The target was an HTH marR-type domain-containing protein.

Target sequence: MAVQGSSDVLVDELYETTHQLRQFVEARLRTGGASVARLRAMRMLARAEQPLRMRDLSEMTGVAPRTTTSIVDSLERDGLVERVRHPHDRRAFLLRLTDKGLECHREAEEVDGRALAEATAGLGAQDRALLRDLLARIREATA

Starting binder sequence: GRPKVTLTKEQREDLKVSIIDYVRPLFGFVVDLEELDDYMDKLSDNDLYDFHQNPLFYARKYIAR

Folding the sequences together gives this model.
């Protein structure tokens, strides 16, 4: 394992590139009027095999329960998420996307895809293949 | 001189979630994310915005406290 106290230009560049790419995508989402926090919550609900409890969503995001509740309340207010009673515990509520929420989620996925395509448009096929190989080698070495 | 930033409550929540999403995979083993959330609630709009612009730098600074 490399000494952690040493500065490495390559590692710094990877961190800076990832941060910059993330901000690039988030800016496009925000220009369209979207909240990144709300879209992440909807993505997790859309990908879940079953409706989630509030606690599940909080744990999946790493966000405090009170902040998670605030986000979900905002989504419910806008008709994007609904609370439904747990089928086996009538005192518990589960969260799921409404039809409007599913449509909103799909639109956000399209914005993500276009933003990522724009950000990487300067990379030709050879550069893309090389980059994927190099990243895979890093993942293998750190698995 | 940096520009003055004013954020709504929803915008502050959005930035906090984005910051946690950057910080968690790198520092989640040494940072209590609920404590970080509380810390971010006490930041000014400008300081929260700055944190979002460079989350790795400010997360390291937070850890060093």
């Amino acid at each position: 394992m490399a000494v952690q106290g040493s500065s490495d230009v390559l590692v710094d560049e990877l961190y800076e590139t990832t941060h910059q790419l993330r901000q690039f995508v988030e800016a496009r989402l925000r220009t369209g009027g979207a909240s990144v926090a709300r879209l992440r919550a909807m993505r997790m609900l859309a990908r879940a095999e079953q409706p989630l409890r509030m606690r599940d969503l909080s744990e999946m995001t790493g966000v405090a329960p009170r902040t998670t509740t605030s986000i979900v309340d905002s989504l419910e207010r806008d008709g994007l998420v609904e609370r439904v009673r747990h089928p086996h515990d009538r005192r518990a509520f589960l969260l799921r996307l409404t039809d409007k929420g599913l449509e909103c989620h799909r639109e956000a996925e399209e914005v993500d895809g276009r933003a990522l395509a724009e950000a990487t448009a300067g990379l030709g096929a050879q550069d893309r293949a090389l980059l994927r190989d190099l990243l895979a080698r890093i993942r293998e070495a750190t698995a | 001189g940096r520009p003055k930033v004013t954020l709504t409550k929803e915008q502050r929540e959005d930035l906090k979630v984005s910051i946690i999403d950057y910080v968690r995979p790198l520092f989640g083993f040494v940072v209590d994310l609920e404590e970080l959330d509380d810390y971010m609630d006490k930041l000014s709009d400008n300081d929260l915005y700055d944190f979002h612009q460079n989350p790795l730098f400010y997360a390291r600074k937070y850890i060093a406290r």

All structures here were computer models of the binder with its target, and the outcomes were predicted from them rather than measured.

## Variant 1: His52→Ser

His52→Ser, in the binder's third helix, was predicted to be neutral, so the starting design remained the baseline. Serine kept the backbone hydrogen bond to target Gln23 but lost histidine's bond to target Glu26, while binder Ser18 gained one to target Arg30. The lost bond was probably either minor or compensated.

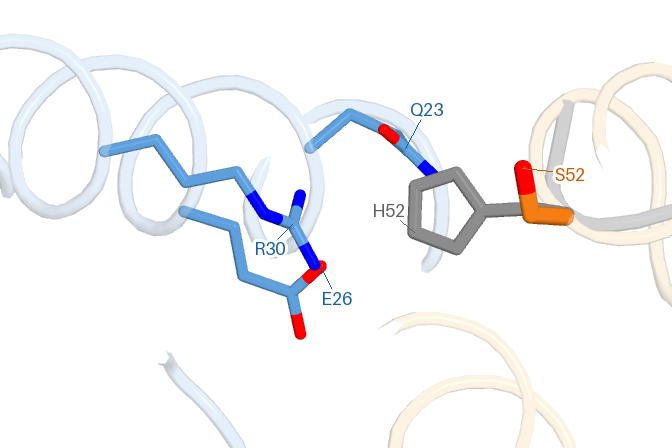
His52→Ser, with the old side chain in gray, the new one in orange, and target Gln23, Glu26 and Arg30 in blue. Each close-up shows one of several predicted models, with close polar atoms joined by dashes; only those that persist from model to model count as bonds in the text.

## Variant 2: Asp14→Leu

With Asp14→Leu in the first helix, the binder was far less likely to bind, by the model. The aspartate had formed a salt bridge with target Arg30 and hydrogen bonds to target Ser35 and the backbone of Val36 and Ala37. Leucine could supply none of these, which likely explained why the variant had no reliable placement on the target. Asp14 stayed.

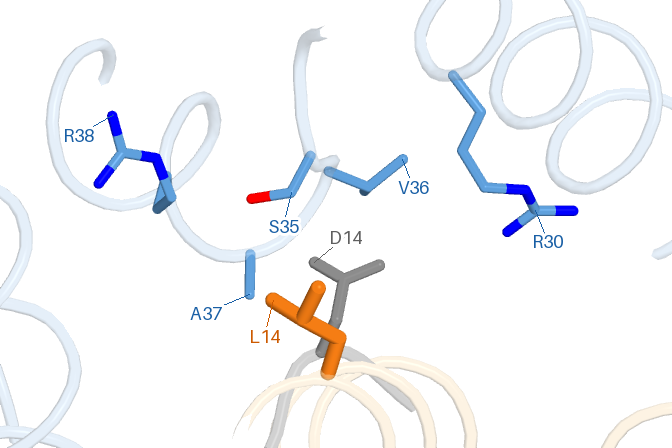
Asp14→Leu beside target Arg30, Ser35, Val36 and Ala37.

## Variant 3: Asp21→Glu

Asp21→Glu, also in the first helix, was level with the baseline by the score and was not kept. Both acids lay against target Arg22 and Arg40 and formed salt bridges with them. The longer glutamate also approached the like charge of target Glu26, which lost its hydrogen bond to binder His52. Extra reach apparently bought nothing.

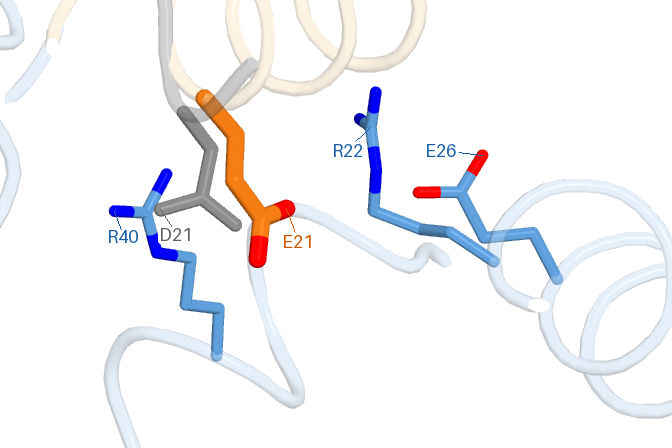
Asp21→Glu with target Arg22, Glu26 and Arg40.

## Variant 4: Asp14→Leu and Arg24→Val

Together, Asp14→Leu and Arg24→Val were predicted to destabilize the complex and were dropped. Besides removing the Asp14 network, the pair took away the hydrogen bonds from Arg24, late in the first helix, to the target backbone at Glu59 and Met60. No dependable binding geometry emerged. Leucine had already been harmful alone, so it was the likelier cause.

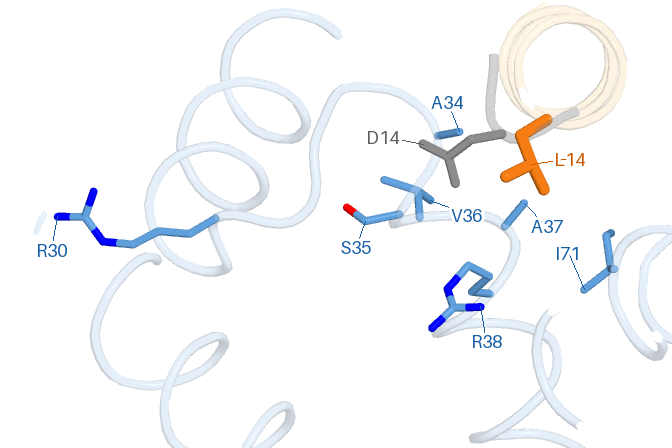
Asp14→Leu, one of the two substitutions, near target Arg30, Ser35, Val36 and Ala37.

## Variant 5: Arg24→His

The model found the Arg24→His variant about as likely to bind as the baseline, which stood. Histidine still rested on target Gly62 but gave up the bonds to the Glu59 and Met60 backbone, while binder Glu34 gained contact with target Pro65. Those hydrogen bonds therefore seemed dispensable.

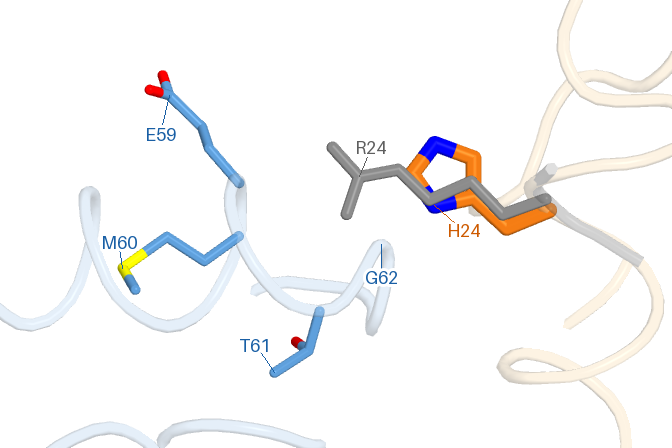
Arg24→His alongside target Glu59, Met60, Thr61 and Gly62.

## Variant 6: Leu26→Ala

Trimming the end of the first helix with Leu26→Ala was predicted to be neutral, and the baseline was unchanged. Leucine had leaned on target Tyr15, whereas alanine made no persistent contact with the target. That hydrophobic contact appeared to contribute little.

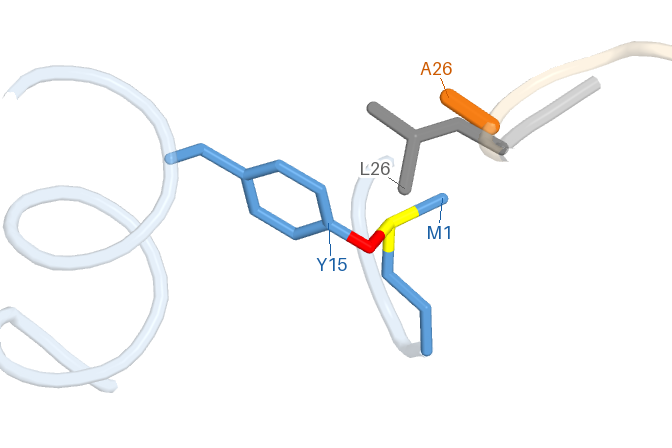
Leu26→Ala with target Met1 and Tyr15.

## Variant 7: Glu10→Leu and Asp37→Thr

The combination of Glu10→Leu and Asp37→Thr was inferior by the score and was set aside. In the first helix, Glu10 had paired with target Arg38. In the second, Asp37 had touched target Ala64, formed a salt bridge with Arg66 and hydrogen-bonded to Thr67. Without these two acids the binder's position became uncertain, although the damage could not be assigned to either substitution.

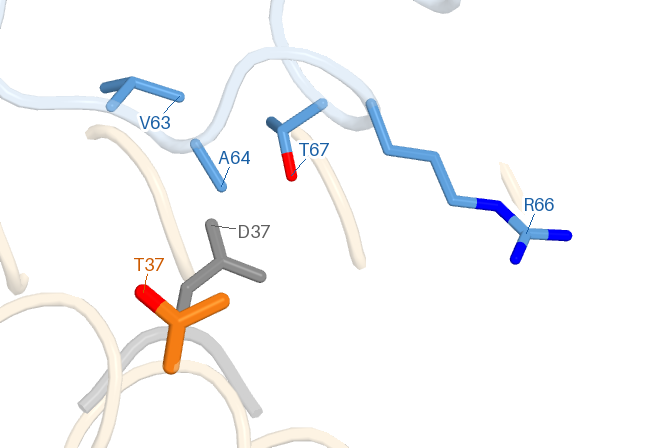
Asp37→Thr beside target Val63, Ala64, Arg66 and Thr67.

## Variant 8: Arg24→Trp

Arg24→Trp was predicted neither to stabilize nor to destabilize the complex, so arginine stayed. The indole lay against target Thr61 and Gly62, and the hydrogen bonds to the target backbone disappeared. Elsewhere, binder Asp21 gained a backbone hydrogen bond to target Arg22, and binder Glu34 met target Pro65. As with histidine, contact near Gly62 seemed sufficient.

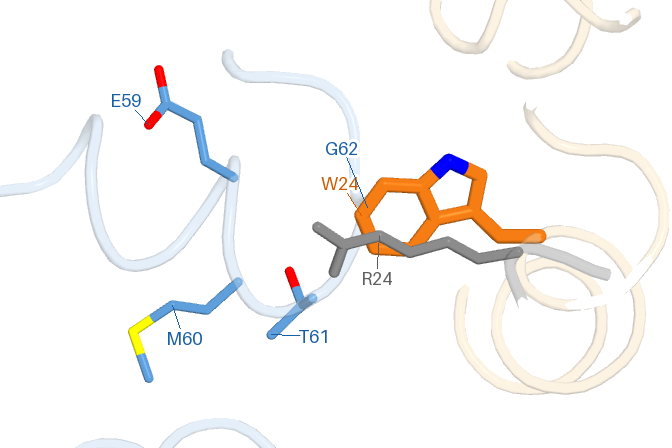
Arg24→Trp with target Glu59, Met60, Thr61 and Gly62.

## Variant 9: Asp14→Asn

Asp14→Asn was predicted to be deleterious and was not adopted. The model could not place this variant with confidence. Asparagine preserved aspartate's size but lacked its charge and one acceptor oxygen, suggesting that target Arg30 and the backbone amides of Val36 and Ala37 favored a true carboxylate.

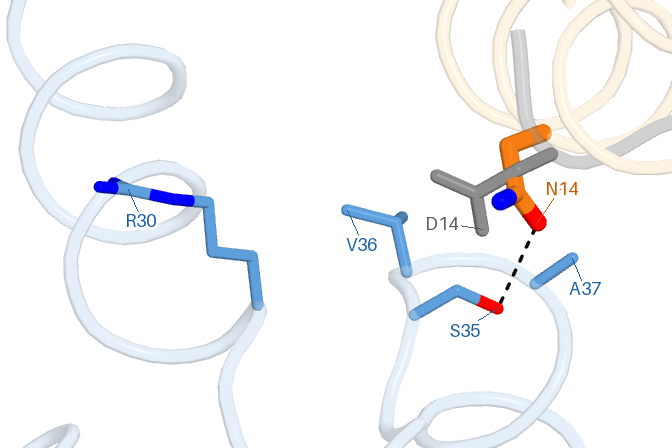
Asp14→Asn among target Arg30, Ser35, Val36 and Ala37.

## Variant 10: Tyr22→Trp and Gln53→Phe

By the score, Tyr22→Trp with Gln53→Phe was comparable to the baseline, and neither was retained. In the first helix, tryptophan covered target His19 and Arg22 as tyrosine had. In the third, position 53 exchanged a backbone hydrogen bond to target His19 for packing against Gln23. Binder His52 picked up a backbone bond to target His19 and lost its bond to Glu26, a reshuffle with no evident gain.

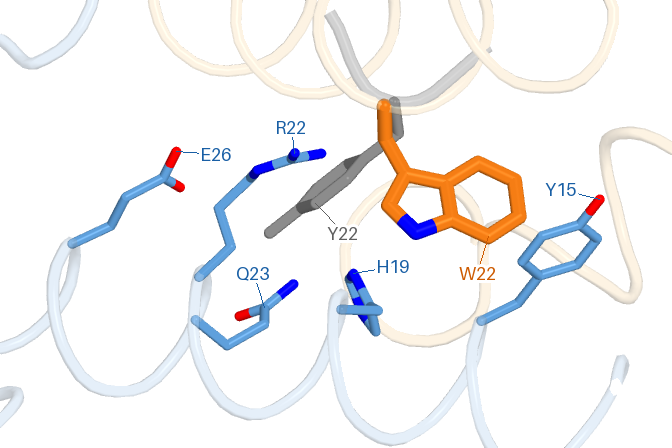
Tyr22→Trp near target His19, Arg22 and Gln23.

## Variant 11: Asp14→Glu and Ile20→Val

Two first-helix substitutions, Asp14→Glu and Ile20→Val, made binding less likely in the model, and both were discarded. No trustworthy arrangement of the complex was found. Glutamate may have carried the charge beyond the spot where aspartate fitted, or valine may have loosened isoleucine's contact with target Gly62 and Val63. This variant could not separate those effects.

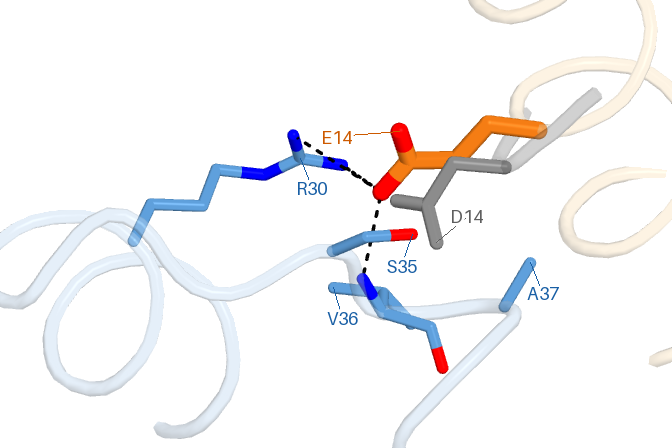
Asp14→Glu with target Arg30, Ser35, Val36 and Ala37.

## Variant 12: Asp21→Met

Asp21→Met was predicted to stabilize the complex, and this variant became the baseline. Methionine gave up the salt bridges to target Arg22 and Arg40 and simply packed against Arg40, so the contacts alone did not explain the gain. Possibly either acid at this position paid for shedding water and sitting near target Glu26, while methionine could lie along the arginine's aliphatic stem without that cost.

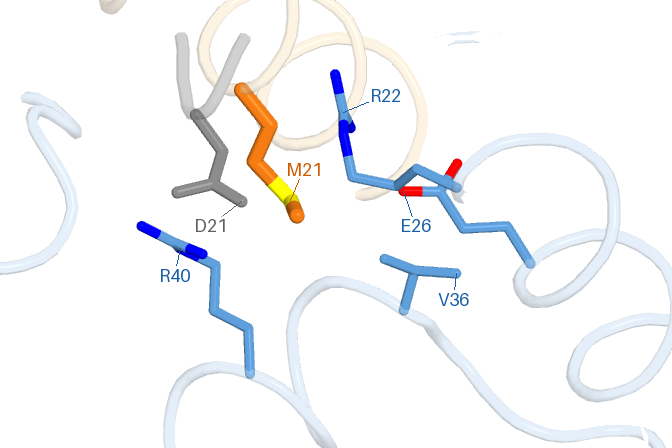
Asp21→Met amid target Arg22, Glu26, Val36 and Arg40.

## Variant 13: Asp37→Phe

On the Met21 baseline, Asp37→Phe was inferior by the score and was rejected. The binder no longer had a well-defined position. A phenyl ring could not reproduce aspartate's polar bonds to target Arg66 and Thr67, and it may also have been too bulky beside Ala64.

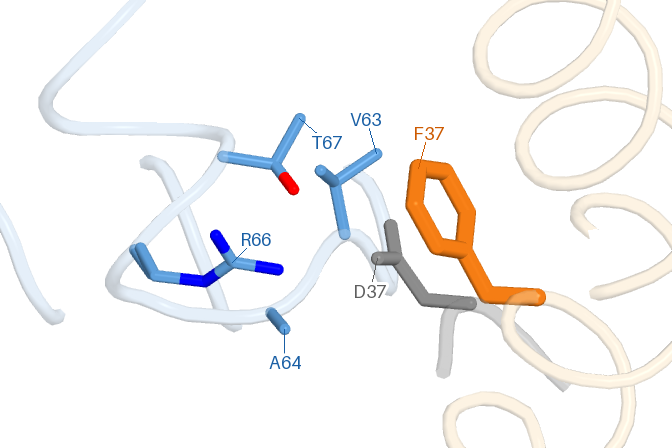
Asp37→Phe next to target Val63, Ala64, Arg66 and Thr67.

## Variant 14: Lys9→Arg and Leu26→Met

Lys9→Arg and Leu26→Met, at opposite ends of the first helix, were jointly predicted to be neutral and were not carried forward. Arginine hydrogen-bonded to target Ser70, which lysine had only grazed, and methionine took over leucine's contact with target Tyr15. A new bond from such a flexible side chain may have been worth little.

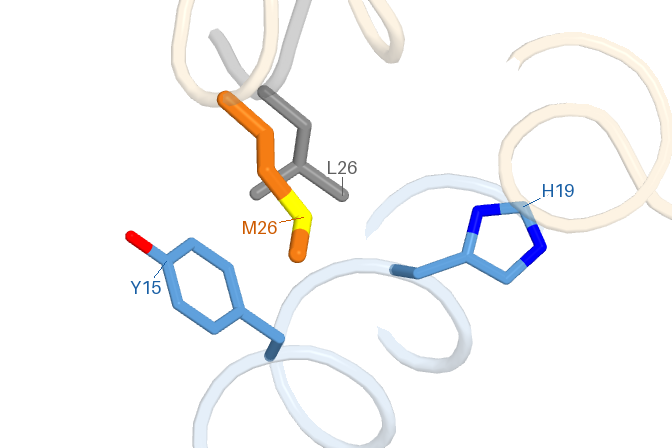
Leu26→Met with target Tyr15 and His19.

## Variant 15: Glu34→Trp

In the second helix, Glu34→Trp was predicted to be beneficial, and it joined Met21 in the baseline. Glutamate had scarcely reached target Ala64 and Pro65. Tryptophan spread across both, extended to Ser58 and Glu59, and hydrogen-bonded to the Val63 backbone. Binder Asp37 meanwhile traded its salt bridge with target Arg66 for a bond to the Ala64 backbone. The gain plausibly came from the indole covering an underused surface while satisfying its own NH group.

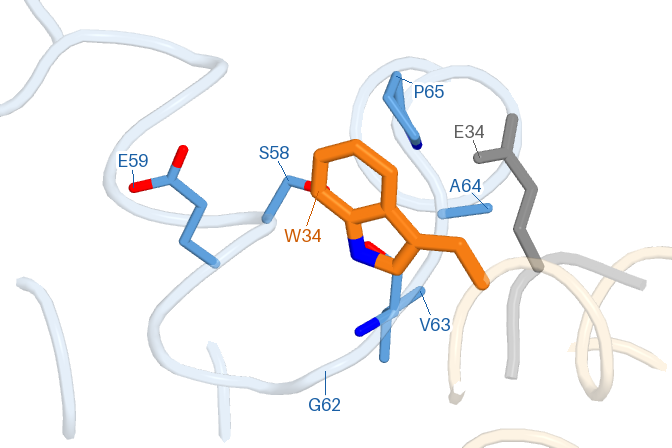
Glu34→Trp against target Ser58, Glu59, Val63, Ala64 and Pro65.

## Variant 16: Val17→Tyr

Val17→Tyr, midway along the first helix, was predicted to destabilize the complex severely, so valine was kept. It had nestled against target Ala37 and Arg40 in the baseline, and with tyrosine the model found no convincing fit. The ring was probably too large for this closely packed spot.

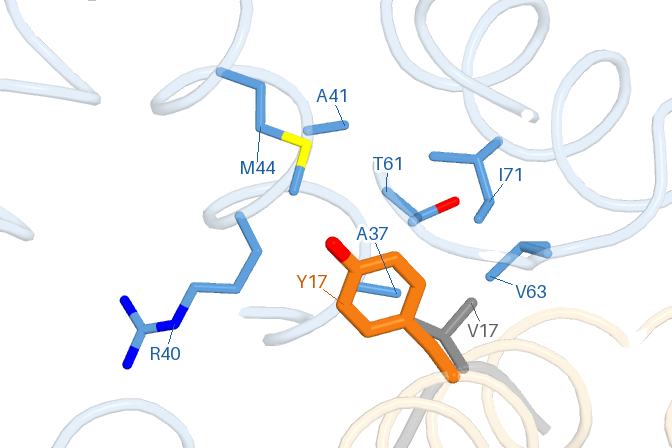
Val17→Tyr with target Ala37, Arg40, Ala41, Met44 and Val63.

## Variant 17: Asp14→Pro

The Asp14→Pro variant was far inferior by the score and was abandoned. Its binding mode could not be resolved. Proline removed the carboxylate that had engaged target Arg30, Ser35 and the neighboring backbone, and it may also have distorted the binder's first helix.

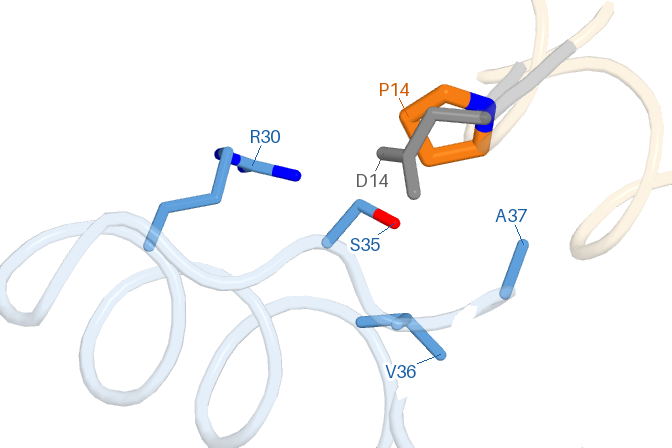
Asp14→Pro beside target Arg30, Ser35, Val36 and Ala37.

## Variant 18: Glu13→Ile and Leu33→Ser

With Glu13→Ile and Leu33→Ser, the binder was more likely to bind, by the model, and both were kept. In the first helix, isoleucine replaced a hydrogen bond to target Ser70 with packing against Thr67 and Ile71. In the second, serine maintained leucine's contact with target Gly62 and added a hydrogen bond to its backbone.

Binder Arg24 and Trp34 also settled against target Gly62, and Trp34 against target Val63, while binder Pro55 left target His19. The new hydrophobic contact, a closer fit to the Gly62 loop, or both could have been responsible, since neither substitution was tried alone.

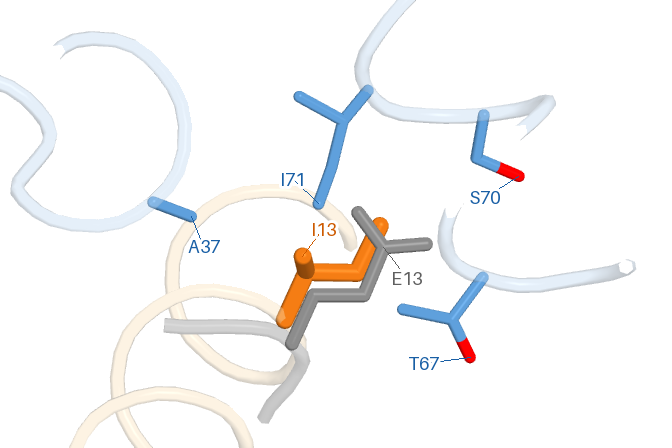
Glu13→Ile with target Ala37, Thr67, Ser70 and Ile71.

## The best design and what the predictions favored

The best design carried Glu13→Ile, Asp21→Met, Leu33→Ser and Glu34→Trp. It was far superior to the starting design by the score, and its interface was predicted with confidence.

Final binder sequence: GRPKVTLTKEQRIDLKVSIIMYVRPLFGFVVDSWELDDYMDKLSDNDLYDFHQNPLFYARKYIAR

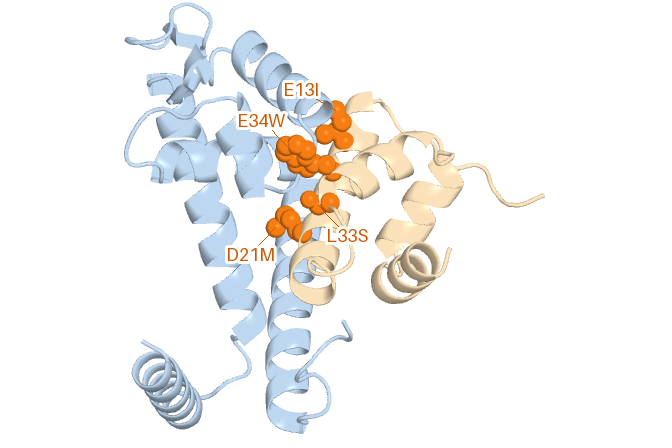
The final complex, with the target in pale blue, the binder in pale orange, and side chains that differ from the start as orange spheres.

Above all, the predictions favored aspartate at binder position 14, engaging target Arg30, Ser35 and the backbone of Val36 and Ala37. Every variant that replaced it fared worse. They also favored a compact hydrophobic residue at position 17, against target Ala37, and aspartate at position 37, bonded to target Ala64 and Thr67. Binder Asp38 and Asp41 paired with target Arg66 in both the starting and final designs, but were never varied.

Around those anchors, the model preferred methionine to an acid at position 21, against target Arg40, and tryptophan at position 34, over the target surface from Ser58 to Pro65. Isoleucine at 13 and serine at 33 were supported only as a pair. Positions 9, 22, 24, 26, 52 and 53 tolerated the neutral substitutions described above without benefiting from them. The predictions argued against altering the carboxylate at 14, putting an aromatic ring at 17 or 37, and assuming that every target arginine needed an acidic partner.